# Side-chain changes in a minibinder against a Verrucomicrobiota nucleotidyltransferase family protein

The starting design was a 77-residue minibinder modelled against a nucleotidyltransferase family protein from a Verrucomicrobiota bacterium.

Target sequence: MVSAVVLAAGMSTRMGRNKLLLTFRDKALVVHAVDTLLESTIGEIIVVLGHESEKVWDQLEDYVGRAPVGAQRRRVRLVKNPDYRDGLSTSVRTGVQAVSPEADAIMIYLADQPLLESADVDRIIEAFAAAKAEDKMIVVPFFKGERGNPVILDASLRDSILGIVGDVGCKGVIKRYPEKIYSIEMENDHVVRDVDDVQAYEKLVG

Starting design: MSRDERVRRLADRLLRRERRRLAGNPRIRVELEFSRRRDRRTGEERLTVKIVLKDGDNPLIEIEFDEEEVEALLARR

This is the structural model for those sequences.
Amino acid sequence: MVSAVVLAAGMSTRMGRNKLLLTFRDKALVVHAVDTLLESTIGEIIVVLGHESEKVWDQLEDYVGRAPVGAQRRRVRLVKNPDYRDGLSTSVRTGVQAVSPEADAIMIYLADQPLLESADVDRIIEAFAAAKAEDKMIVVPFFKGERGNPVILDASLRDSILGIVGDVGCKGVIKRYPEKIYSIEMENDHVVRDVDDVQAYEKLVG
Amino acid sequence: MSRDERVRRLADRLLRRERRRLAGNPRIRVELEFSRRRDRRTGEERLTVKIVLKDGDNPLIEIEFDEEEVEALLARR
């Protein structure tokens, strides 16, 4: 079972606004992330909040309250990181601490990548099984040589993840184990584009 | 009024508001759960409120708030 930790706690702002509350194609970015994961094979969804957590809750509550009745869905657990101003590592730690002990792997999912689709998520999850067969512990997606997200880390790396500091997120753990990295080439650029990239492109082409 | 009583009163107000918001989908239920949590910074134990939206017995989404966060949520209207 792969558990997603959705990083949604930072004060990453664009023009003075909380980036996660920005609307992209009629949904807030955080809603896109949860929607994509709910339609994937992910086994557990943990959303790490910090800045304006009440506003994020309102968006997600509206989304869930309007969902078709009777659909079976995995539980979305929202957890708050009161230390979000102290660096991205505090949000990763908060999310990983909430991950079920039954998880085999942890996916670190960035909420500001709205082009990600459930098929992209499923392809990365499938790659984890292949990675284990090759004694690898980390799945990193690439597009045309550019390293992307989300990444998957074997649950055995939990203590290493809990020990990270600063603004680097999981990069420090990934750099520590270069021989354990399983790289997967993606068919599209969704893993390497964030909302700023997408909106710049859309303004250019109209 | 004790701090715990204040949290429970705020939570009751929040529950009524959320039930009103979701009345258009009668299969979705809003429930509250109370927990005692230790504040990681101060070490103090405080009463917290978990909001759970359910479809029958199936929890769909949940979040836990402390007193200040419940107040902020209510202030948004």

Binder strand 3 paired with the target strand carrying V76 and L78. Side chains from binder strands 2 and 3 covered target W57, L60 and V64, while the binder's two helices approached acidic target residues, including E54, D58, E61 and D62. All structures and outcomes here are computed predictions, with no affinity measurements behind them.

## 1. F65→Q/E69→P

This variant was predicted to be severely damaging. Binder F65 had rested against target E54 and W57, and binder E69 had formed a salt bridge with target K80. No reliable pose emerged afterwards. Losing an aromatic ring, losing the charge pair or placing proline in helix 2 could each be responsible.

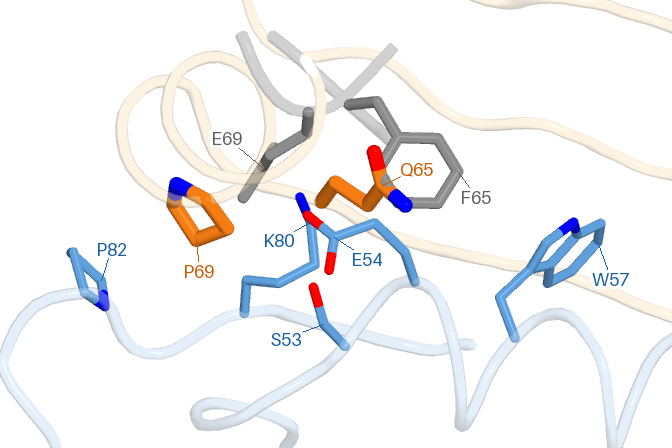
F65→Q/E69→P overlaid on the earlier pose near target E54, W57 and K80, with old side chains gray, new ones orange and target residues blue. In every panel, a dashed line is a polar contact in that particular model; the text counts only contacts that most of the models share.

## 2. R40→H/F65→W

The pair was predicted to stabilize the complex and became the current lead. Binder H40 stayed against target P82 but gave up the arginine's salt bridge to target D83. The larger W65 kept target E54 and W57 and also reached K80, although helix 2 lost some packing. Neither change could be credited separately.

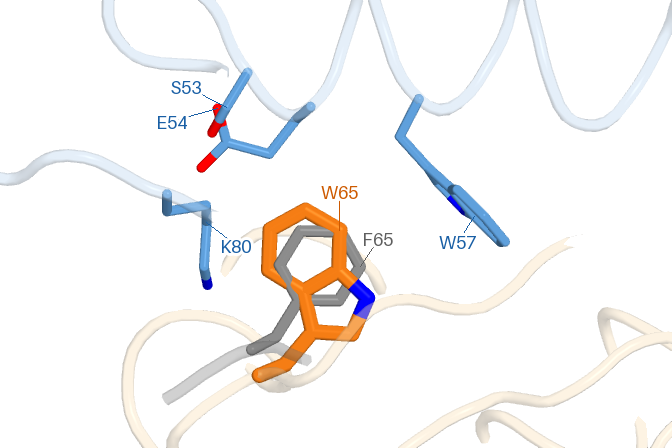
F65→W beside target S53, E54, W57 and K80.

## 3. P59→Y/L73→V

Together, these changes were predicted to be damaging. Binder Y59 lay against target R75 as proline had, and V73 still touched target E54. Elsewhere, binder H40 left target P82 and binder R76 gained target K55. The largely unchanged contacts offered no clear explanation.

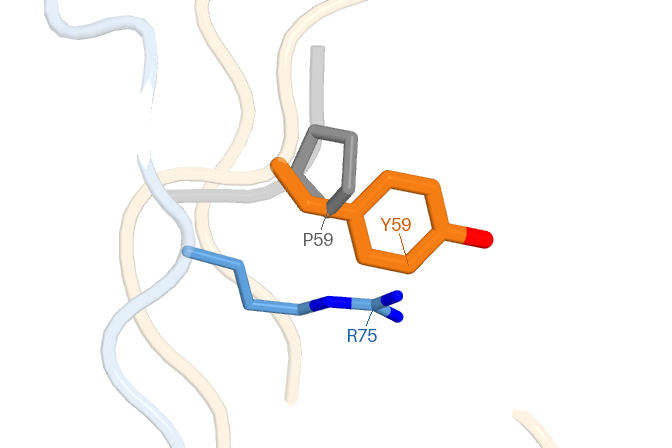
P59→Y next to target R75.

## 4. L22→Y/I61→K

Strong destabilization was predicted. Binder Y22 packed against target E61, V64 and G65, where leucine had made little contact. Binder I61 had filled a hydrophobic patch formed by target W57, L60, V64, V76 and L78; lysine hydrogen-bonded to the W57 backbone but lost V76 and L78. Burying a charge there was a plausible cost, though tyrosine may have contributed.

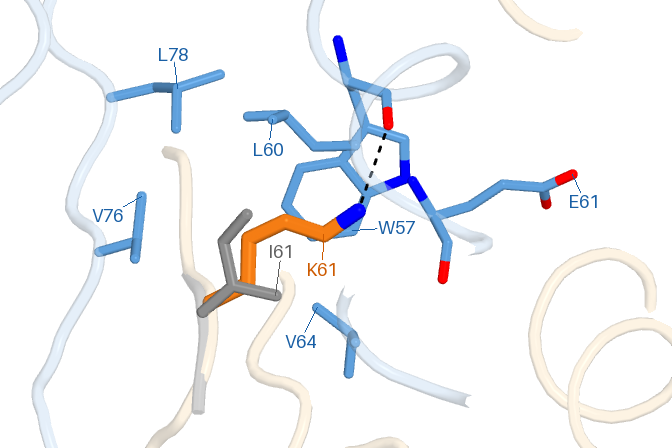
I61→K among target W57, L60, V64, V76 and L78.

## 5. I61→R

This single change was predicted to be highly damaging. Arginine retained target W57, V64 and V76 but lost L60 and L78. With no accompanying change, the result supported the inference that this nonpolar patch accommodates a long, charged side chain poorly.

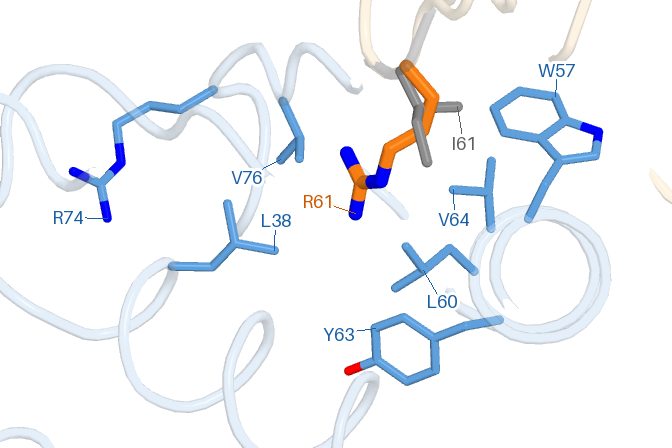
I61→R with target W57, L60, V64 and V76.

## 6. R21→Q/L53→D

The variant was predicted to destabilize the complex greatly. Binder R21 had formed salt bridges with target D58 and E61, and binder L53 had covered target W57 and E61. The new pose was too uncertain to assign contacts. Removing a positive charge and adding a negative one both seem ill suited to this acidic helix.

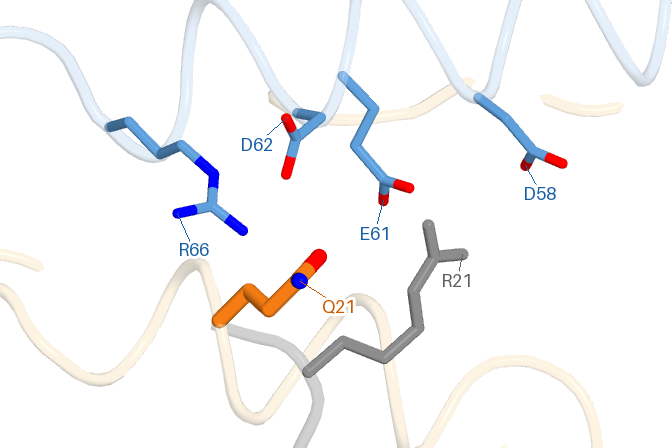
R21→Q overlaid on the earlier pose, facing target D58, E61 and D62.

## 7. I61→A

Alanine was predicted to be damaging, though less so than arginine. Of the target residues surrounding isoleucine, it touched only W57, and binder I51 lost its own contact with that ring. A methyl group probably left the patch underfilled, suggesting that size mattered as well as hydrophobicity.

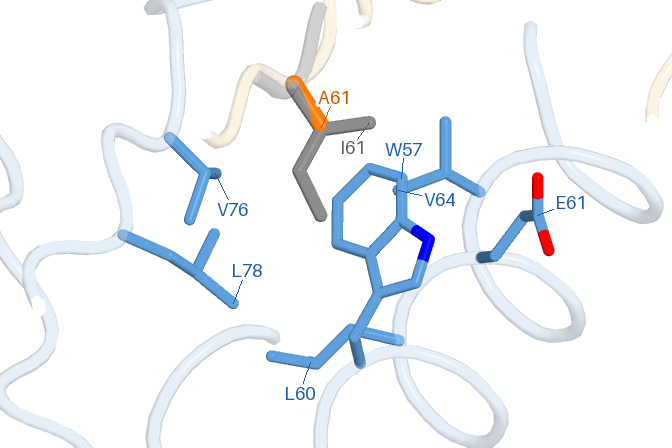
I61→A amid target W57, L60, V64, V76 and L78.

## 8. E18→S/I61→L

This combination was predicted to be advantageous and took over as the current lead. Binder E18 had sat near the like-charged target E61, whereas serine hydrogen-bonded to it. Binder L61 preserved isoleucine's contacts, binder R17 gained a salt bridge to target D58, and binder L22 and L53 gained packing. Relieved repulsion, a better hydrophobic fit or both could account for the gain.

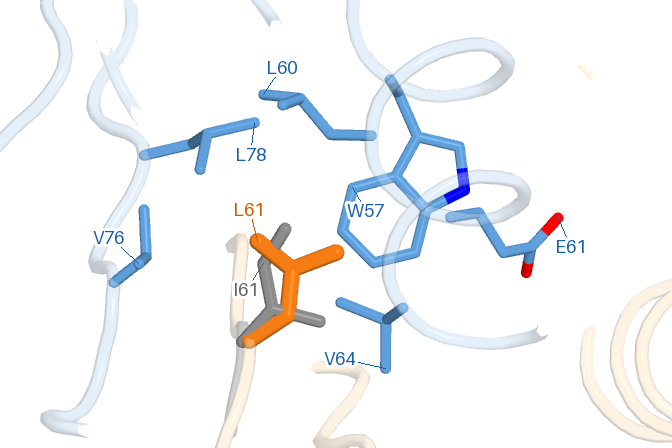
I61→L against target W57, L60, V64, V76 and L78.

## 9. N58→D/E62→R

Heavy damage was predicted for this pair. Binder D58 lost the asparagine's hydrogen bond to the backbone of target R73. Binder E62 had formed salt bridges with target R75 and R77; arginine kept the backbone pairing but brought a like charge close to R77. The charge reversal was a likely cause, although it was not tested alone.

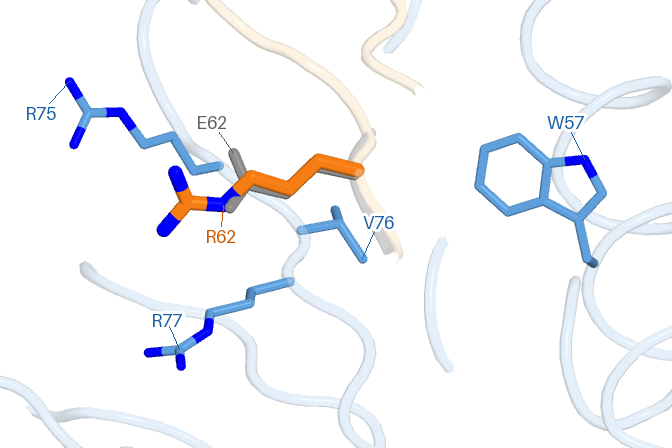
E62→R alongside target R75, V76 and R77.

## 10. W65→F

Restoring phenylalanine was predicted to stabilize the complex, and this variant became the current lead. The smaller ring kept target S53, E54 and W57 and released K80, so added contacts did not explain the improvement. The result raised the possibility that H40 had supplied the gain in variant 2, though the binder had since changed elsewhere.

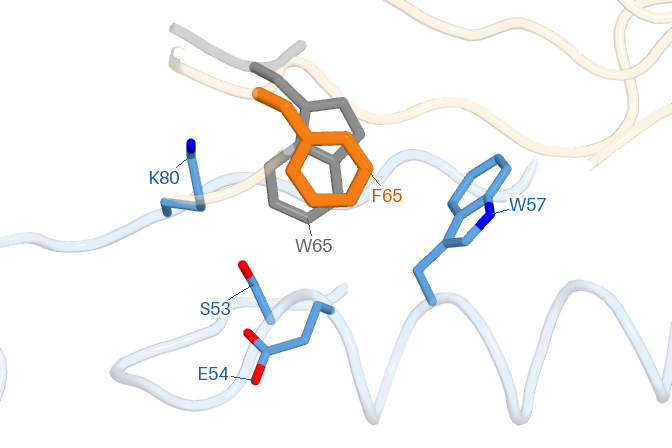
W65→F near target S53, E54, W57 and K80.

## 11. L73→F

Here the larger side chain was predicted to be damaging. It touched target E54 and W57, as leucine had, but binder F65 lost W57 and binder A72 lost E54. The ring may have displaced its neighbours, at a cost that a new salt bridge from binder R76 to target E54 did not offset.

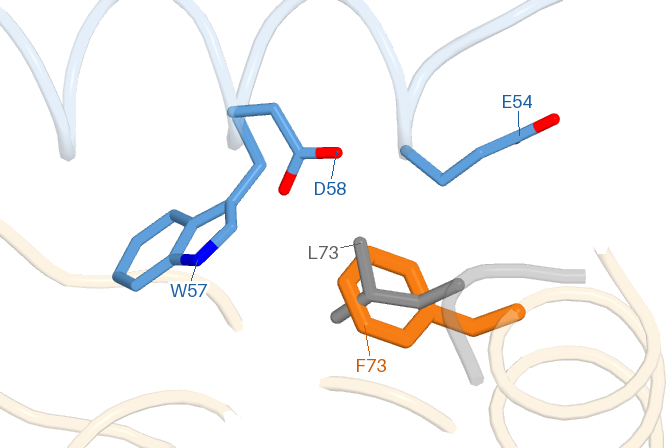
L73→F beside target E54, W57 and D58.

## 12. S18→A

The change was predicted to be tolerated, and the current lead kept serine. Alanine only grazed target E61 and could not supply the hydroxyl's hydrogen bond. That bond therefore seemed dispensable; any benefit at this position in variant 8 more probably came from removing glutamate.

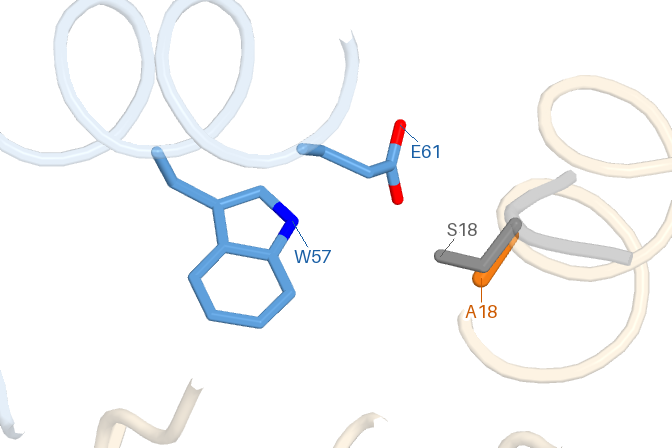
S18→A near target W57 and E61.

## 13. R27→Y

Tyrosine was predicted to be about neutral and was not carried forward. Both side chains lay against target V69, suggesting that this loop contact did not depend on a positive charge. Binder N25 lost a hydrogen bond to the backbone of target A67 without evident cost.

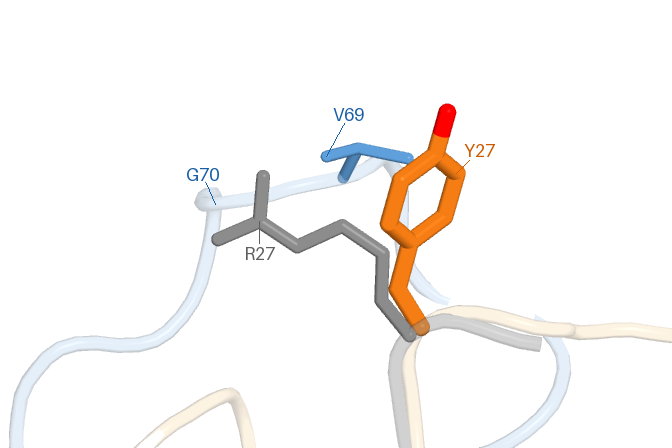
R27→Y by target V69 and G70.

## 14. I63→D/L73→N

These changes were predicted to be strongly destabilizing. Binder D63 remained against target W57 and L78 and gained a salt bridge to K80. Binder N73 lost target W57 and scarcely reached E54, while binder F65 also lost W57. The new charge pair apparently could not compensate for polar groups replacing the hydrophobic cover around the tryptophan.

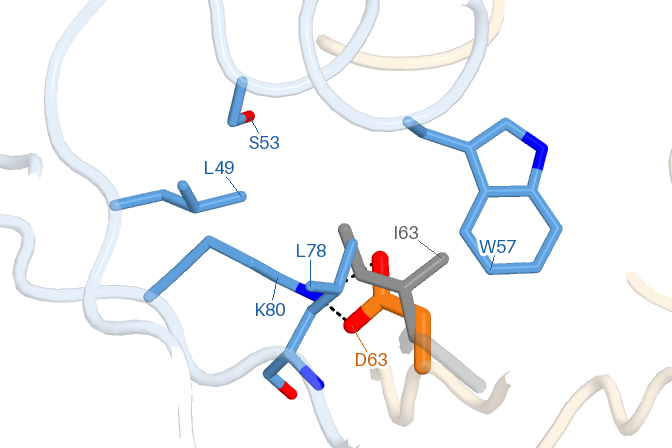
I63→D among target L49, W57, L78 and K80.

## 15. D55→M/L73→M

The two methionines were predicted to be very damaging. Binder M55 packed against target G70, which aspartate had hardly reached, but M73 kept only target E54 and lost W57. The salt bridge between binder R21 and target D58 also disappeared. Poorer packing at position 73 was plausible, but the changes were not separated.

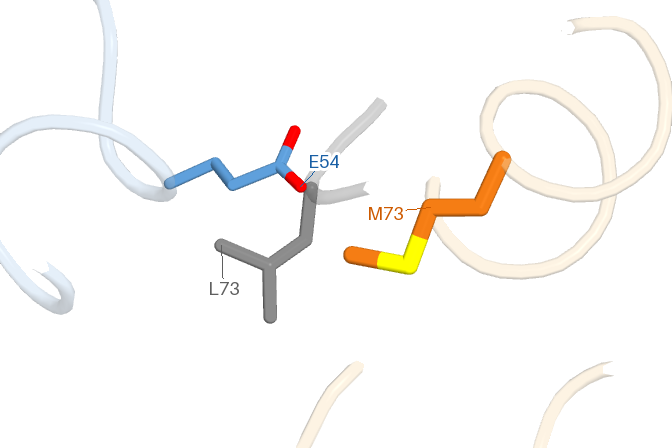
L73→M near target E54, with the earlier binder overlaid on the new pose.

## 16. L53→M

A large destabilization of the complex was predicted. Methionine touched target W57, E61 and V64, just as leucine had, while binder R21 lost its salt bridge to target D62. These contacts did not readily explain so large an effect. Leucine's branched shape may have fitted better than a flexible, unbranched chain.

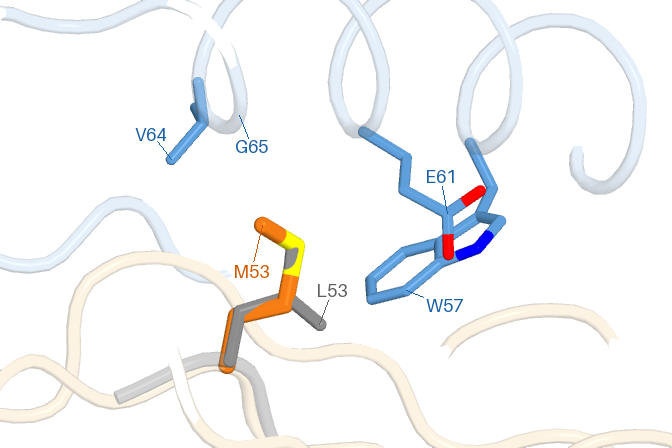
L53→M against target W57, E61, V64 and G65.

## What the predictions favored

Variant 10 was the best design overall. It differed from the start by E18→S/R40→H/I61→L, had a confidently modelled interface and was predicted to form a much more stable complex.

Final design: MSRDERVRRLADRLLRRSRRRLAGNPRIRVELEFSRRRDHRTGEERLTVKIVLKDGDNPLLEIEFDEEEVEALLARR

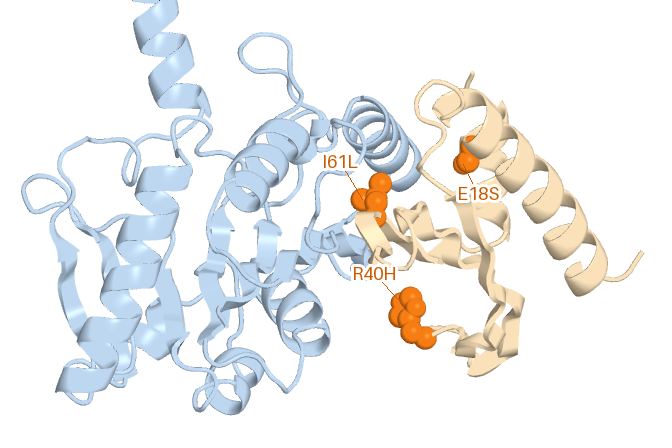
The final complex, with the target pale blue, the binder pale orange and side chains differing from the start as orange spheres.

The predictions favored a closely fitted hydrophobic surface around target W57, L60, V64, V76 and L78, supplied by binder I51, L53, L61, I63, F65 and L73. Position 61 suited a branched aliphatic side chain, leucine or isoleucine. Leucine did best among the residues tried at 53 and 73, and phenylalanine outperformed tryptophan at 65 in direct comparison.

Around this core, the favored design paired binder residues 60, 62 and 64 with the target strand through backbone hydrogen bonds. Its charges complemented the target: binder R17 and R21 faced the acidic helix, binder E62 faced target R75 and R77, and binder E69 met target K80. Binder position 18 accepted a small neutral residue, and position 27 accepted arginine or tyrosine.

The predictions argued against charged or undersized side chains in the hydrophobic patch, like charges facing each other across the interface, and assuming that one hydrophobic residue could replace another around target W57.